User: The target is a putative SnoaL-like aldol condensation-catalyzing enzyme from Eubacteriales: MTNKEVVAAMYKEFFNDHDVNAALKYVREDYIQHNPGVTQGRAGLMEGFAKKFEVDPTFHLEIKMMIEDGDMIAVYLKNVDPEGNTKCRVVDIYRMEDGKLAEHWDVLQPC

The starting nanobody is: QVQLVETGGGLVQPGGSLRLSCTASGFDFSLYEMNWVRQAPGKGLEWLSSIYSRSGSATYADSVKGRFTISRDNAKNTLYLQMNSLQPDDTAVYFCAREDLSGGGPGKIYWGQGTQVTVSS

Backbone model:
């Protein structure tokens, strides 16, 4: 799988199908997150989103653009409600390592 | 800071009704989707309903669709859950919740203290 295909699969399976175990396929165990107040590592990502999906089973992200430069991938996306209204605009930025997500930054614009 | 306070729980007979309220403070309530979640004794969390800020539309879990109605009054910073046709298996602590907007990072979830609903003859 290309790095872009891995990222797209992560959005489909983990973020949108709410299958936290998909991270075992696509995310490095030592995953680094730059969001404040999160538990680090792949395990922290899985735990954080398991809780989010329990509270918000309608959570859904729409990819609008993906830009790759070397081992860096930027994803422009919208977080949407079930009617397709935009809740916020997001840029997720990933560093890829050995074909897996290794590090994450984001910026959000609330709507 | 962000505070959510649920009220309106109590003891009700099977087939009865209750209206729960959740009063919010410390943030602009009108900008956020709001959720109702419950936890029955010895069980995990069960999502019940969400109401979206922009559209005002609502979604429901199949277990409560047709019996429960979520609503909000943005002028009063208050979220509501009208619960009709209550049955013993609706017995739980009911929480309102606000989650951070997010993308690939999980963000935070803010909870109230919960209110007990008991359905028993």

Where do they meet?

Advisor: The binder's CDR3 reaches into a pocket lined by target F49, V90 and D92, CDR2 meets the target loop around P82, and the framework covers target V55. Numbering is sequential along each chain, not an antibody scheme. All structures and binding changes here come from computational prediction, not laboratory measurement.

User: What about D to Q at position 100 and G to D at position 104 in the binder?

Advisor: The original backbones hydrogen-bond to target K52 and D92, respectively. The variant is a far poorer predicted binder than the start, which remains our reference, the best design so far. No reliable pose emerges; a carboxylate near target D92 may be repelled.

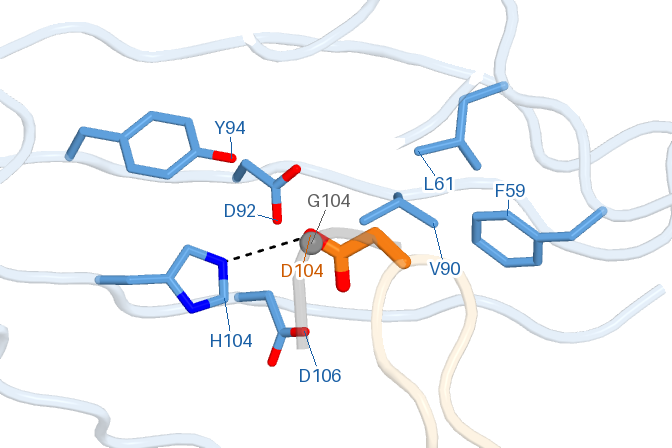
G to D at position 104 near target D92, H104 and D106, with the old residue gray, the new orange and the target blue. These views use one predicted model apiece and draw its polar contacts as dashes; a bond that most other predictions lack is treated as absent in the text.

User: E to Y at position 33, S to K at position 55, G to L at position 103 and I to L at position 109?

Advisor: Binder E33 pairs with target K87 and binder I109 touches target V55; the others only graze the target. This is far inferior by the score. Its placement is uncertain, but a lost salt bridge or crowded pocket could contribute.

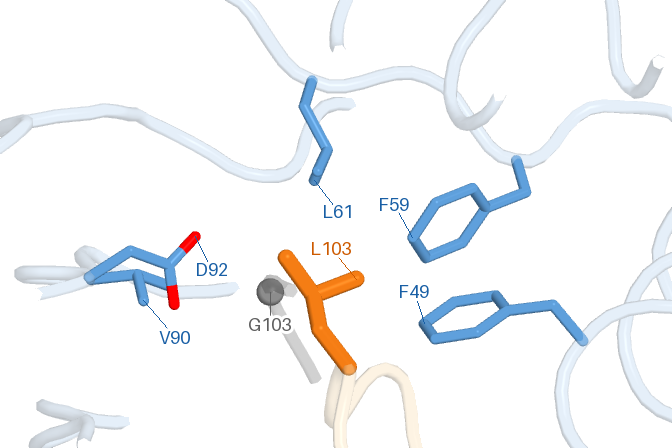
G to L at position 103, overlaid on the reference pose, near target F49, L61 and V90.

User: A to T at position 58 and L to A at position 101?

Advisor: Binder A58 has no stable contact, while L101 lies against target K87, C88 and P110. The variant outperforms in silico and becomes the reference. Binder T58 stays uninvolved, A101 keeps target K87 and C88, and binder E99 gains target V55. A smaller side chain may let the loop settle.

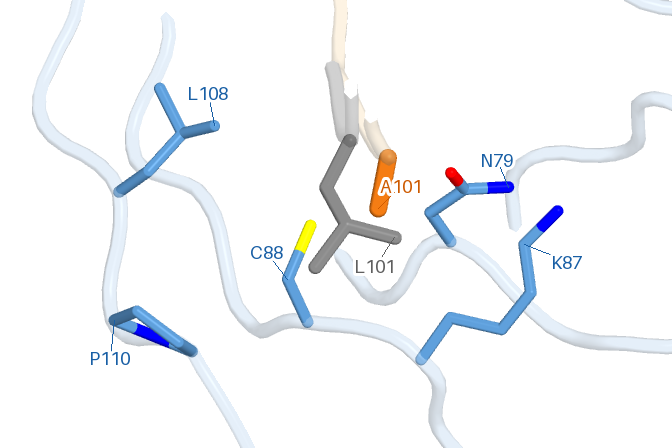
L to A at position 101 beside target K87, C88 and P110.

User: D to T at position 28, E to D at position 33 and K to E at position 108?

Advisor: Only binder E33 has steady contacts, pairing with target K87 near the like-charged D56. The set is predicted to be helpful and is carried forward. The shorter D33 keeps the bridge and plausibly eases repulsion, though its effect is not isolated. Binder E108 brushes target P36.

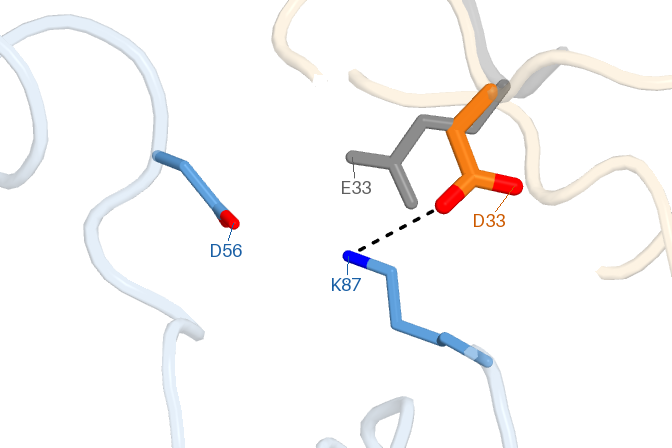
E to D at position 33 with target D56 and K87.

User: R to W at position 54 and A to D at position 101?

Advisor: Binder R54 grazes target T86 and C111; binder A101 rests on target K87 and C88. The pair underperforms badly in silico. The tryptophan meets target D81 and N85, and the aspartate gains a salt bridge to target K87, so the contacts do not explain the drop.

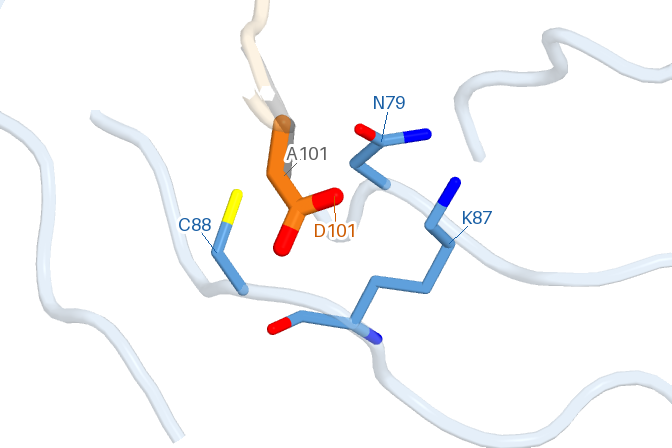
A to D at position 101 beside target N79, K87 and C88.

User: S to A at position 53, R to A at position 54, E to I at position 99 and G to A at position 105?

Advisor: Binder E99 bridges to target K52 but sits near the acidic D56; the others touch little or nothing. This is a better predicted binder and the new reference. The isoleucine lies against target K52 and V55, while binder A54 and A105 meet target C111 and N35, respectively. Relieved repulsion and added packing may together outweigh the lost bridge.

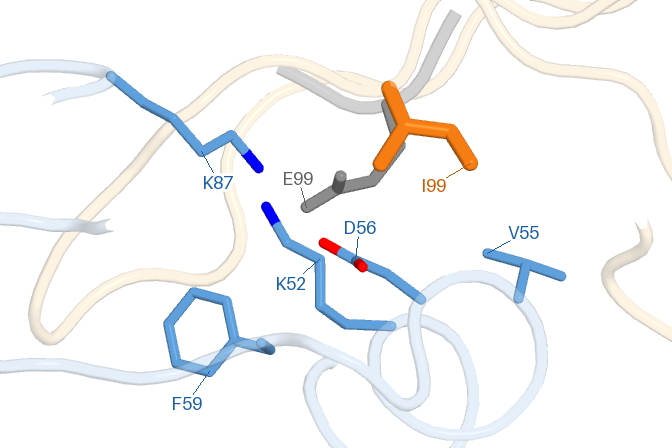
E to I at position 99 near target K52, V55 and D56.

User: S to Q at position 55 and G to V at position 103?

Advisor: Binder S55 hydrogen-bonds to target D81, and binder G103 skims the pocket wall. By the score, the variant is far inferior. Valine reaches target L61, L77, N79 and V90, but hydrogen bonds to target N79, D81, E83 and D92 disappear. The added bulk may displace the loop.

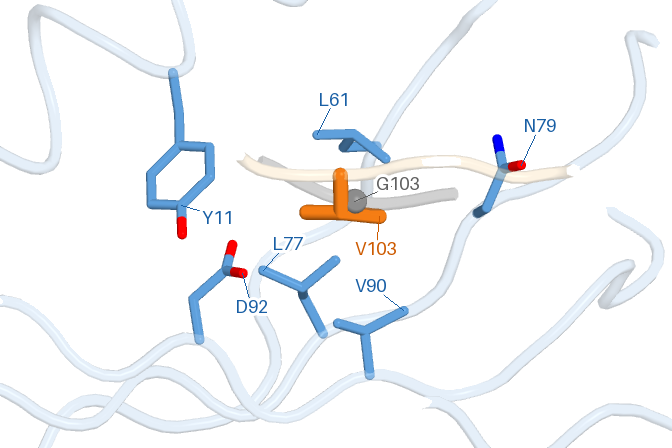
G to V at position 103 among target L61, L77, N79 and V90.

User: A to Y at position 54, A to R at position 101, and G to Y at positions 103 and 104?

Advisor: The alanines touch target C111, K87 and C88, and the glycines sit by target D92. These substitutions are predicted to be very harmful. The complex has no dependable arrangement, probably because two rings overfill the pocket.

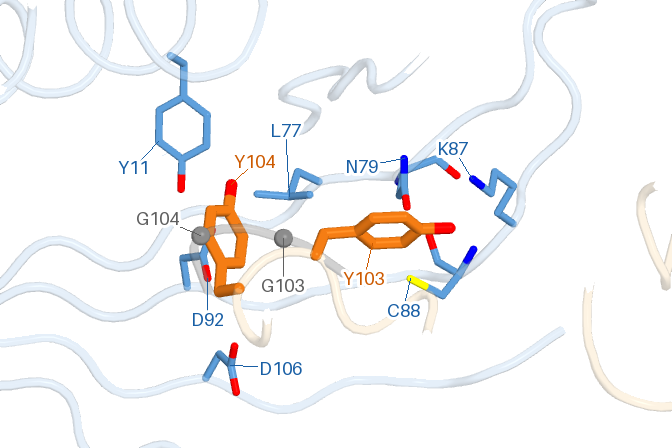
G to Y at positions 103 and 104, overlaid on the reference pose, near target L77, N79 and D92.

User: Y to I at position 52, S to K at position 57, S to Y at position 102 and P to K at position 106?

Advisor: Binder Y52 covers target D81, P82 and K87, the serines hydrogen-bond to target E83, K52 and N79, and the proline rests on target G48 and F49. The result is a much poorer predicted binder. It cannot be placed reliably, perhaps because several anchors change together.

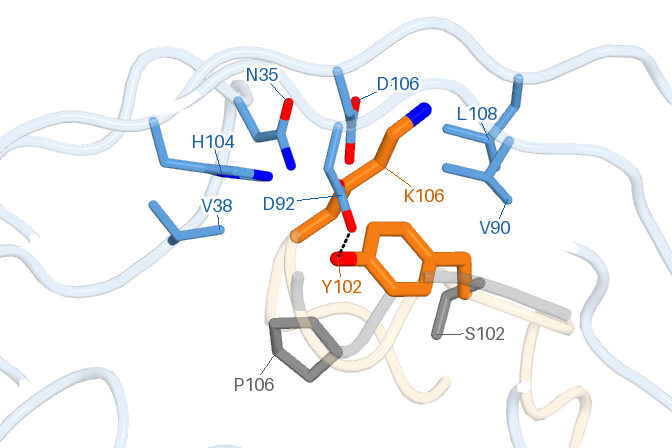
S to Y at position 102 and P to K at position 106, with target N35, V38 and D92.

User: A to I at position 101, G to Q at position 104, P to Y at position 106 and E to F at position 108?

Advisor: In order, the originals contact target K87 and C88, D92, G48 and F49, and faintly P36. The variant greatly underperforms in silico. Yet glutamine hydrogen-bonds to target D92 and Y94, and tyrosine to the backbone of target T39. Contacts alone do not explain this; losing glycine and proline may strain the turn.

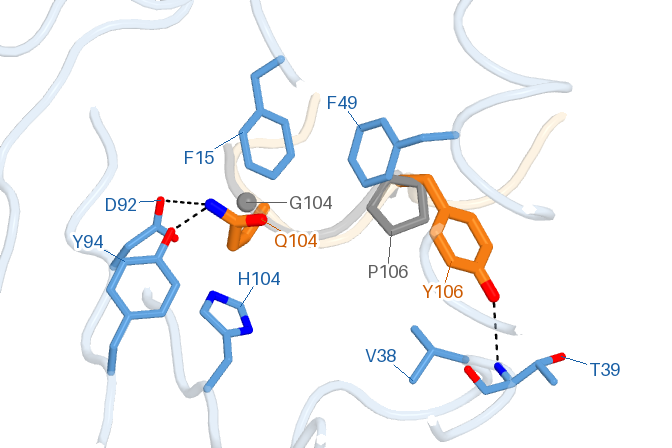
G to Q at position 104 and P to Y at position 106, near target T39, D92 and Y94.

User: A to G at positions 54 and 105, I to H at position 99 and A to P at position 101?

Advisor: The alanines touch target C111, N35, K87 and C88; the isoleucine touches target K52 and V55. This combination is predicted to be harmful. Histidine bonds to the backbone of target V55 and proline keeps its predecessor's contacts, but the glycines give up packing, which may loosen the fit.

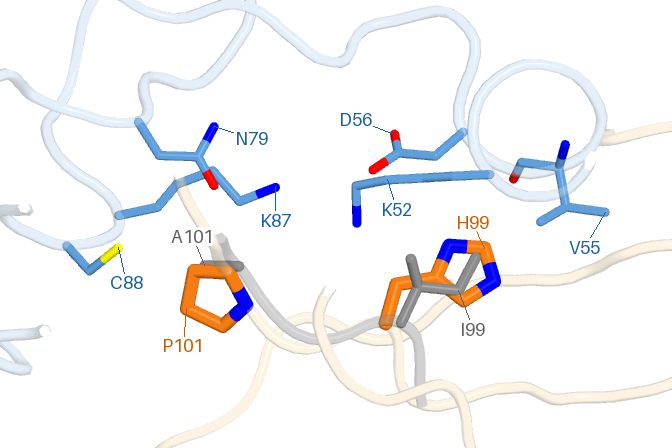
A to P at position 101 and I to H at position 99, near target V55, K87 and C88.

User: Y to N at position 52, D to E at position 100 and A to L at position 101?

Advisor: Binder Y52 and A101 both touch target K87, and binder D100 bonds through its backbone to target K52. The variant is far inferior by the score. Both CDR3 positions keep their contacts, but asparagine disengages and binder D33 loses its salt bridge, suggesting that the ring supports its neighbors.

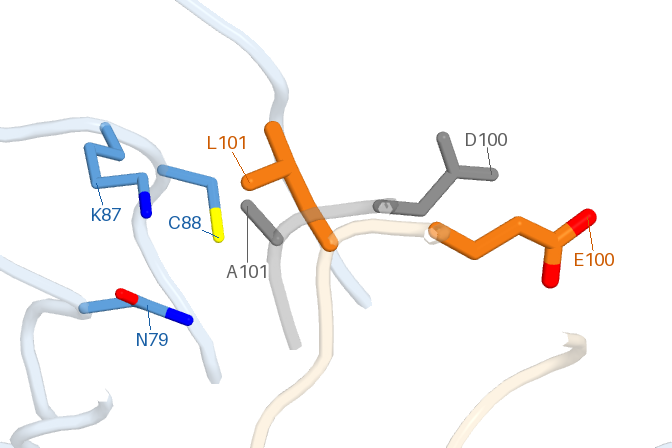
A to L at position 101 and D to E at position 100, with target N79, K87 and C88.

User: S to G at position 55 and T to L at position 59?

Advisor: The serine contacts target D81 and N85, and the threonine target P82. This is a poorer predicted binder. Glycine loses the hydrogen bond and leucine only brushes the surface, so small polar residues seem to suit this edge.

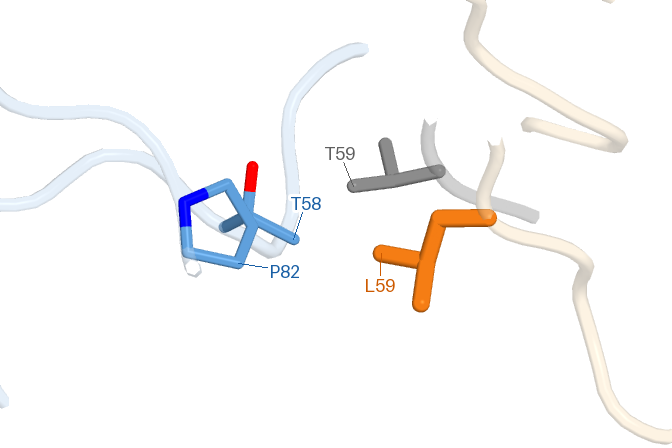
T to L at position 59 beside target T58 and P82.

User: D to A at position 33, Y to L at position 52 and S to T at position 57?

Advisor: These hold target K87, D81, P82 and E83. In silico, the variant underperforms by a wide margin. Alanine cannot form the salt bridge, and the other two make only glancing contact, likely releasing this target loop.

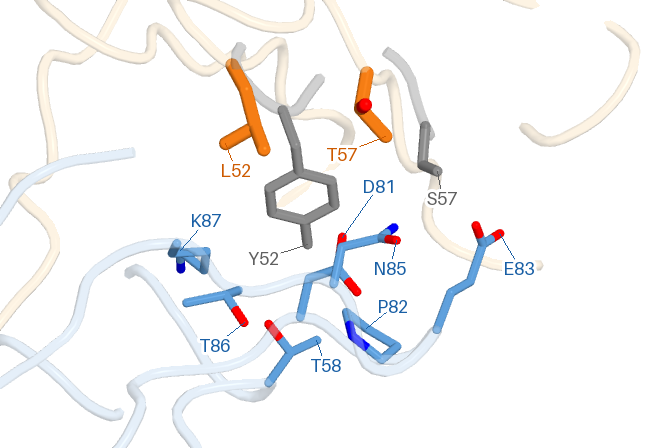
Y to L at position 52 and S to T at position 57, near target D81, P82, E83 and K87.

User: Y to R at position 52, A to L at position 101 and P to F at position 106?

Advisor: The first two touch target K87; the proline sits on target G48 and F49, its backbone bonded to target K52. The set is predicted to be very harmful. Phenylalanine keeps the packing without that bond, and binder D33 loses its bridge. Arginine beside target K87 may also bring repulsion.

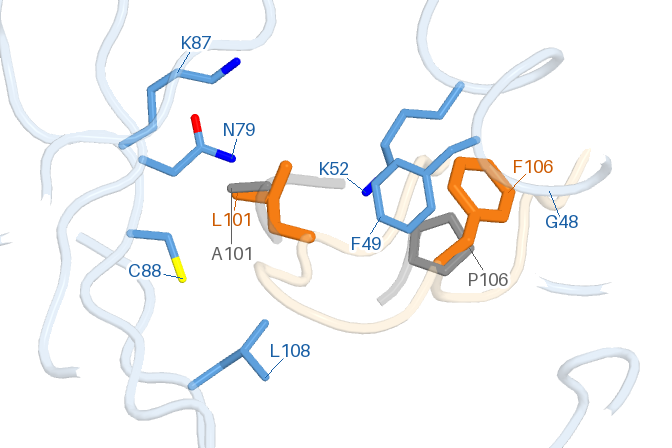
P to F at position 106 and A to L at position 101, near target F49, K52 and K87.

User: D to G at position 33, S to D at position 55, S to R at position 102 and G to R at position 104?

Advisor: The originals make polar contacts with target K87, D81, K52 and D92, respectively. The variant is a far poorer predicted binder, with no trustworthy pose. Two arginines are probably hard to bury in this pocket.

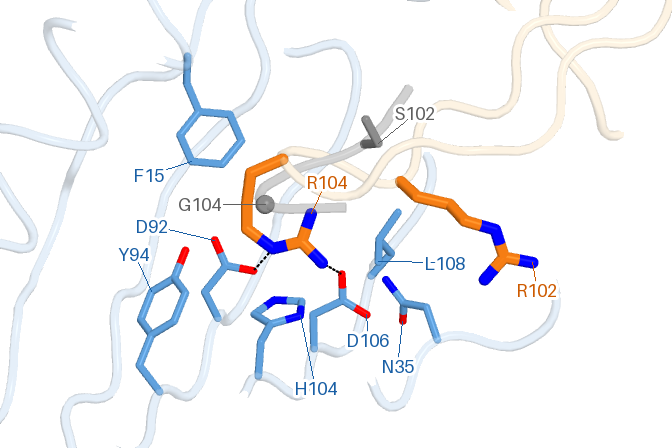
G to R at position 104 and S to R at position 102, with target D92, Y94 and D106.

User: G to F at position 103 and G to I at position 104?

Advisor: Binder G103 lightly touches the pocket lining, and the G104 backbone bonds to target D92. The pair is far inferior by the score and finds no convincing placement. Since only the glycines change, at least one seems needed for its size or backbone freedom.

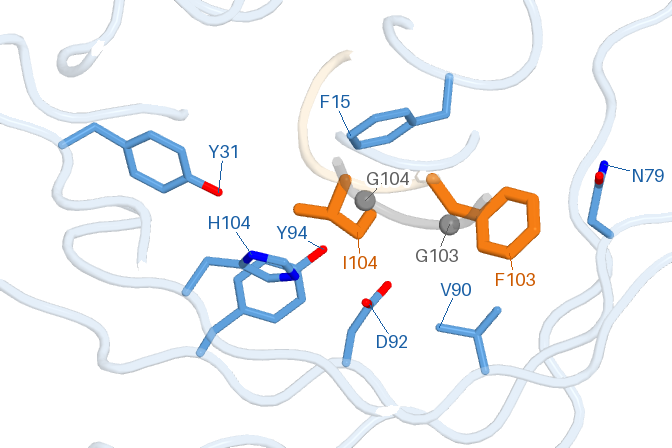
G to I at position 104 and G to F at position 103, with target F15, V90 and D92.

User: Y to K at position 52 and A to V at position 105?

Advisor: The tyrosine spans target D81, P82 and K87, and the alanine meets target N35. This variant underperforms heavily in silico. Lysine pairs with target D81 and valine adds target V38, but binder D33, W47 and S55 lose their links to target K87, T58 and D81. The same losses accompany asparagine and arginine at binder position 52, pointing to the missing ring.

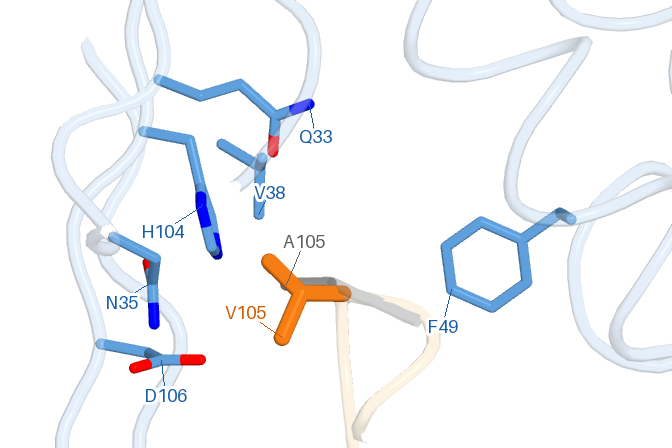
A to V at position 105 near target N35, V38 and F49.

User: Which design comes out best?

Advisor: The reference carrying T28, D33, A53, A54, T58, I99, A101, A105 and E108 is a far better predicted binder than the start, with a confidently modelled interface: QVQLVETGGGLVQPGGSLRLSCTASGFTFSLYDMNWVRQAPGKGLEWLSSIYAASGSTTYADSVKGRFTISRDNAKNTLYLQMNSLQPDDTAVYFCARIDASGGAPGEIYWGQGTQVTVSS

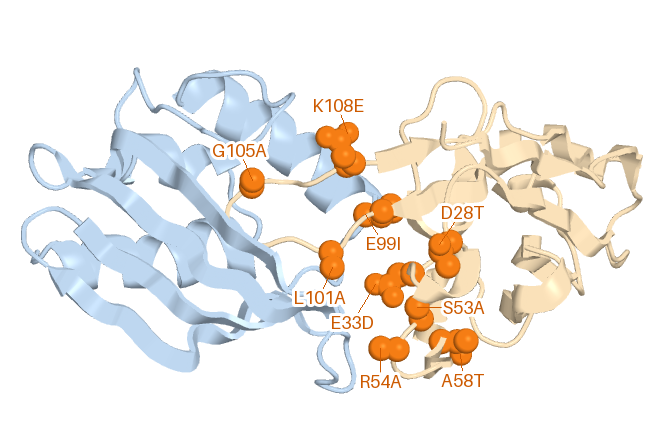
The final complex, with the target pale blue, the binder pale orange and side chains that differ from the start as orange spheres.

User: What does this target want from a binder?

Advisor: The predictions favor a compact CDR3: hydrophobic I99 against target K52 and V55, alanines at 101 and 105, hydrogen-bonding S102, glycines at 103 and 104, and P106 against target G48 and F49. Outside the pocket, they favor a short acid at binder position 33 for target K87, an aromatic ring at binder position 52, and small polar residues at 55, 57 and 59 along the target's D81 to N85 loop. Framework L45, W47 and W111 provide hydrophobic cover for target V55.

Because substitutions come in groups, these individual preferences are inferences. The predictions argue against adding bulk or charge at the CDR3 tip, replacing binder Y52, or trading the loop's backbone hydrogen bonds for extra side-chain contacts.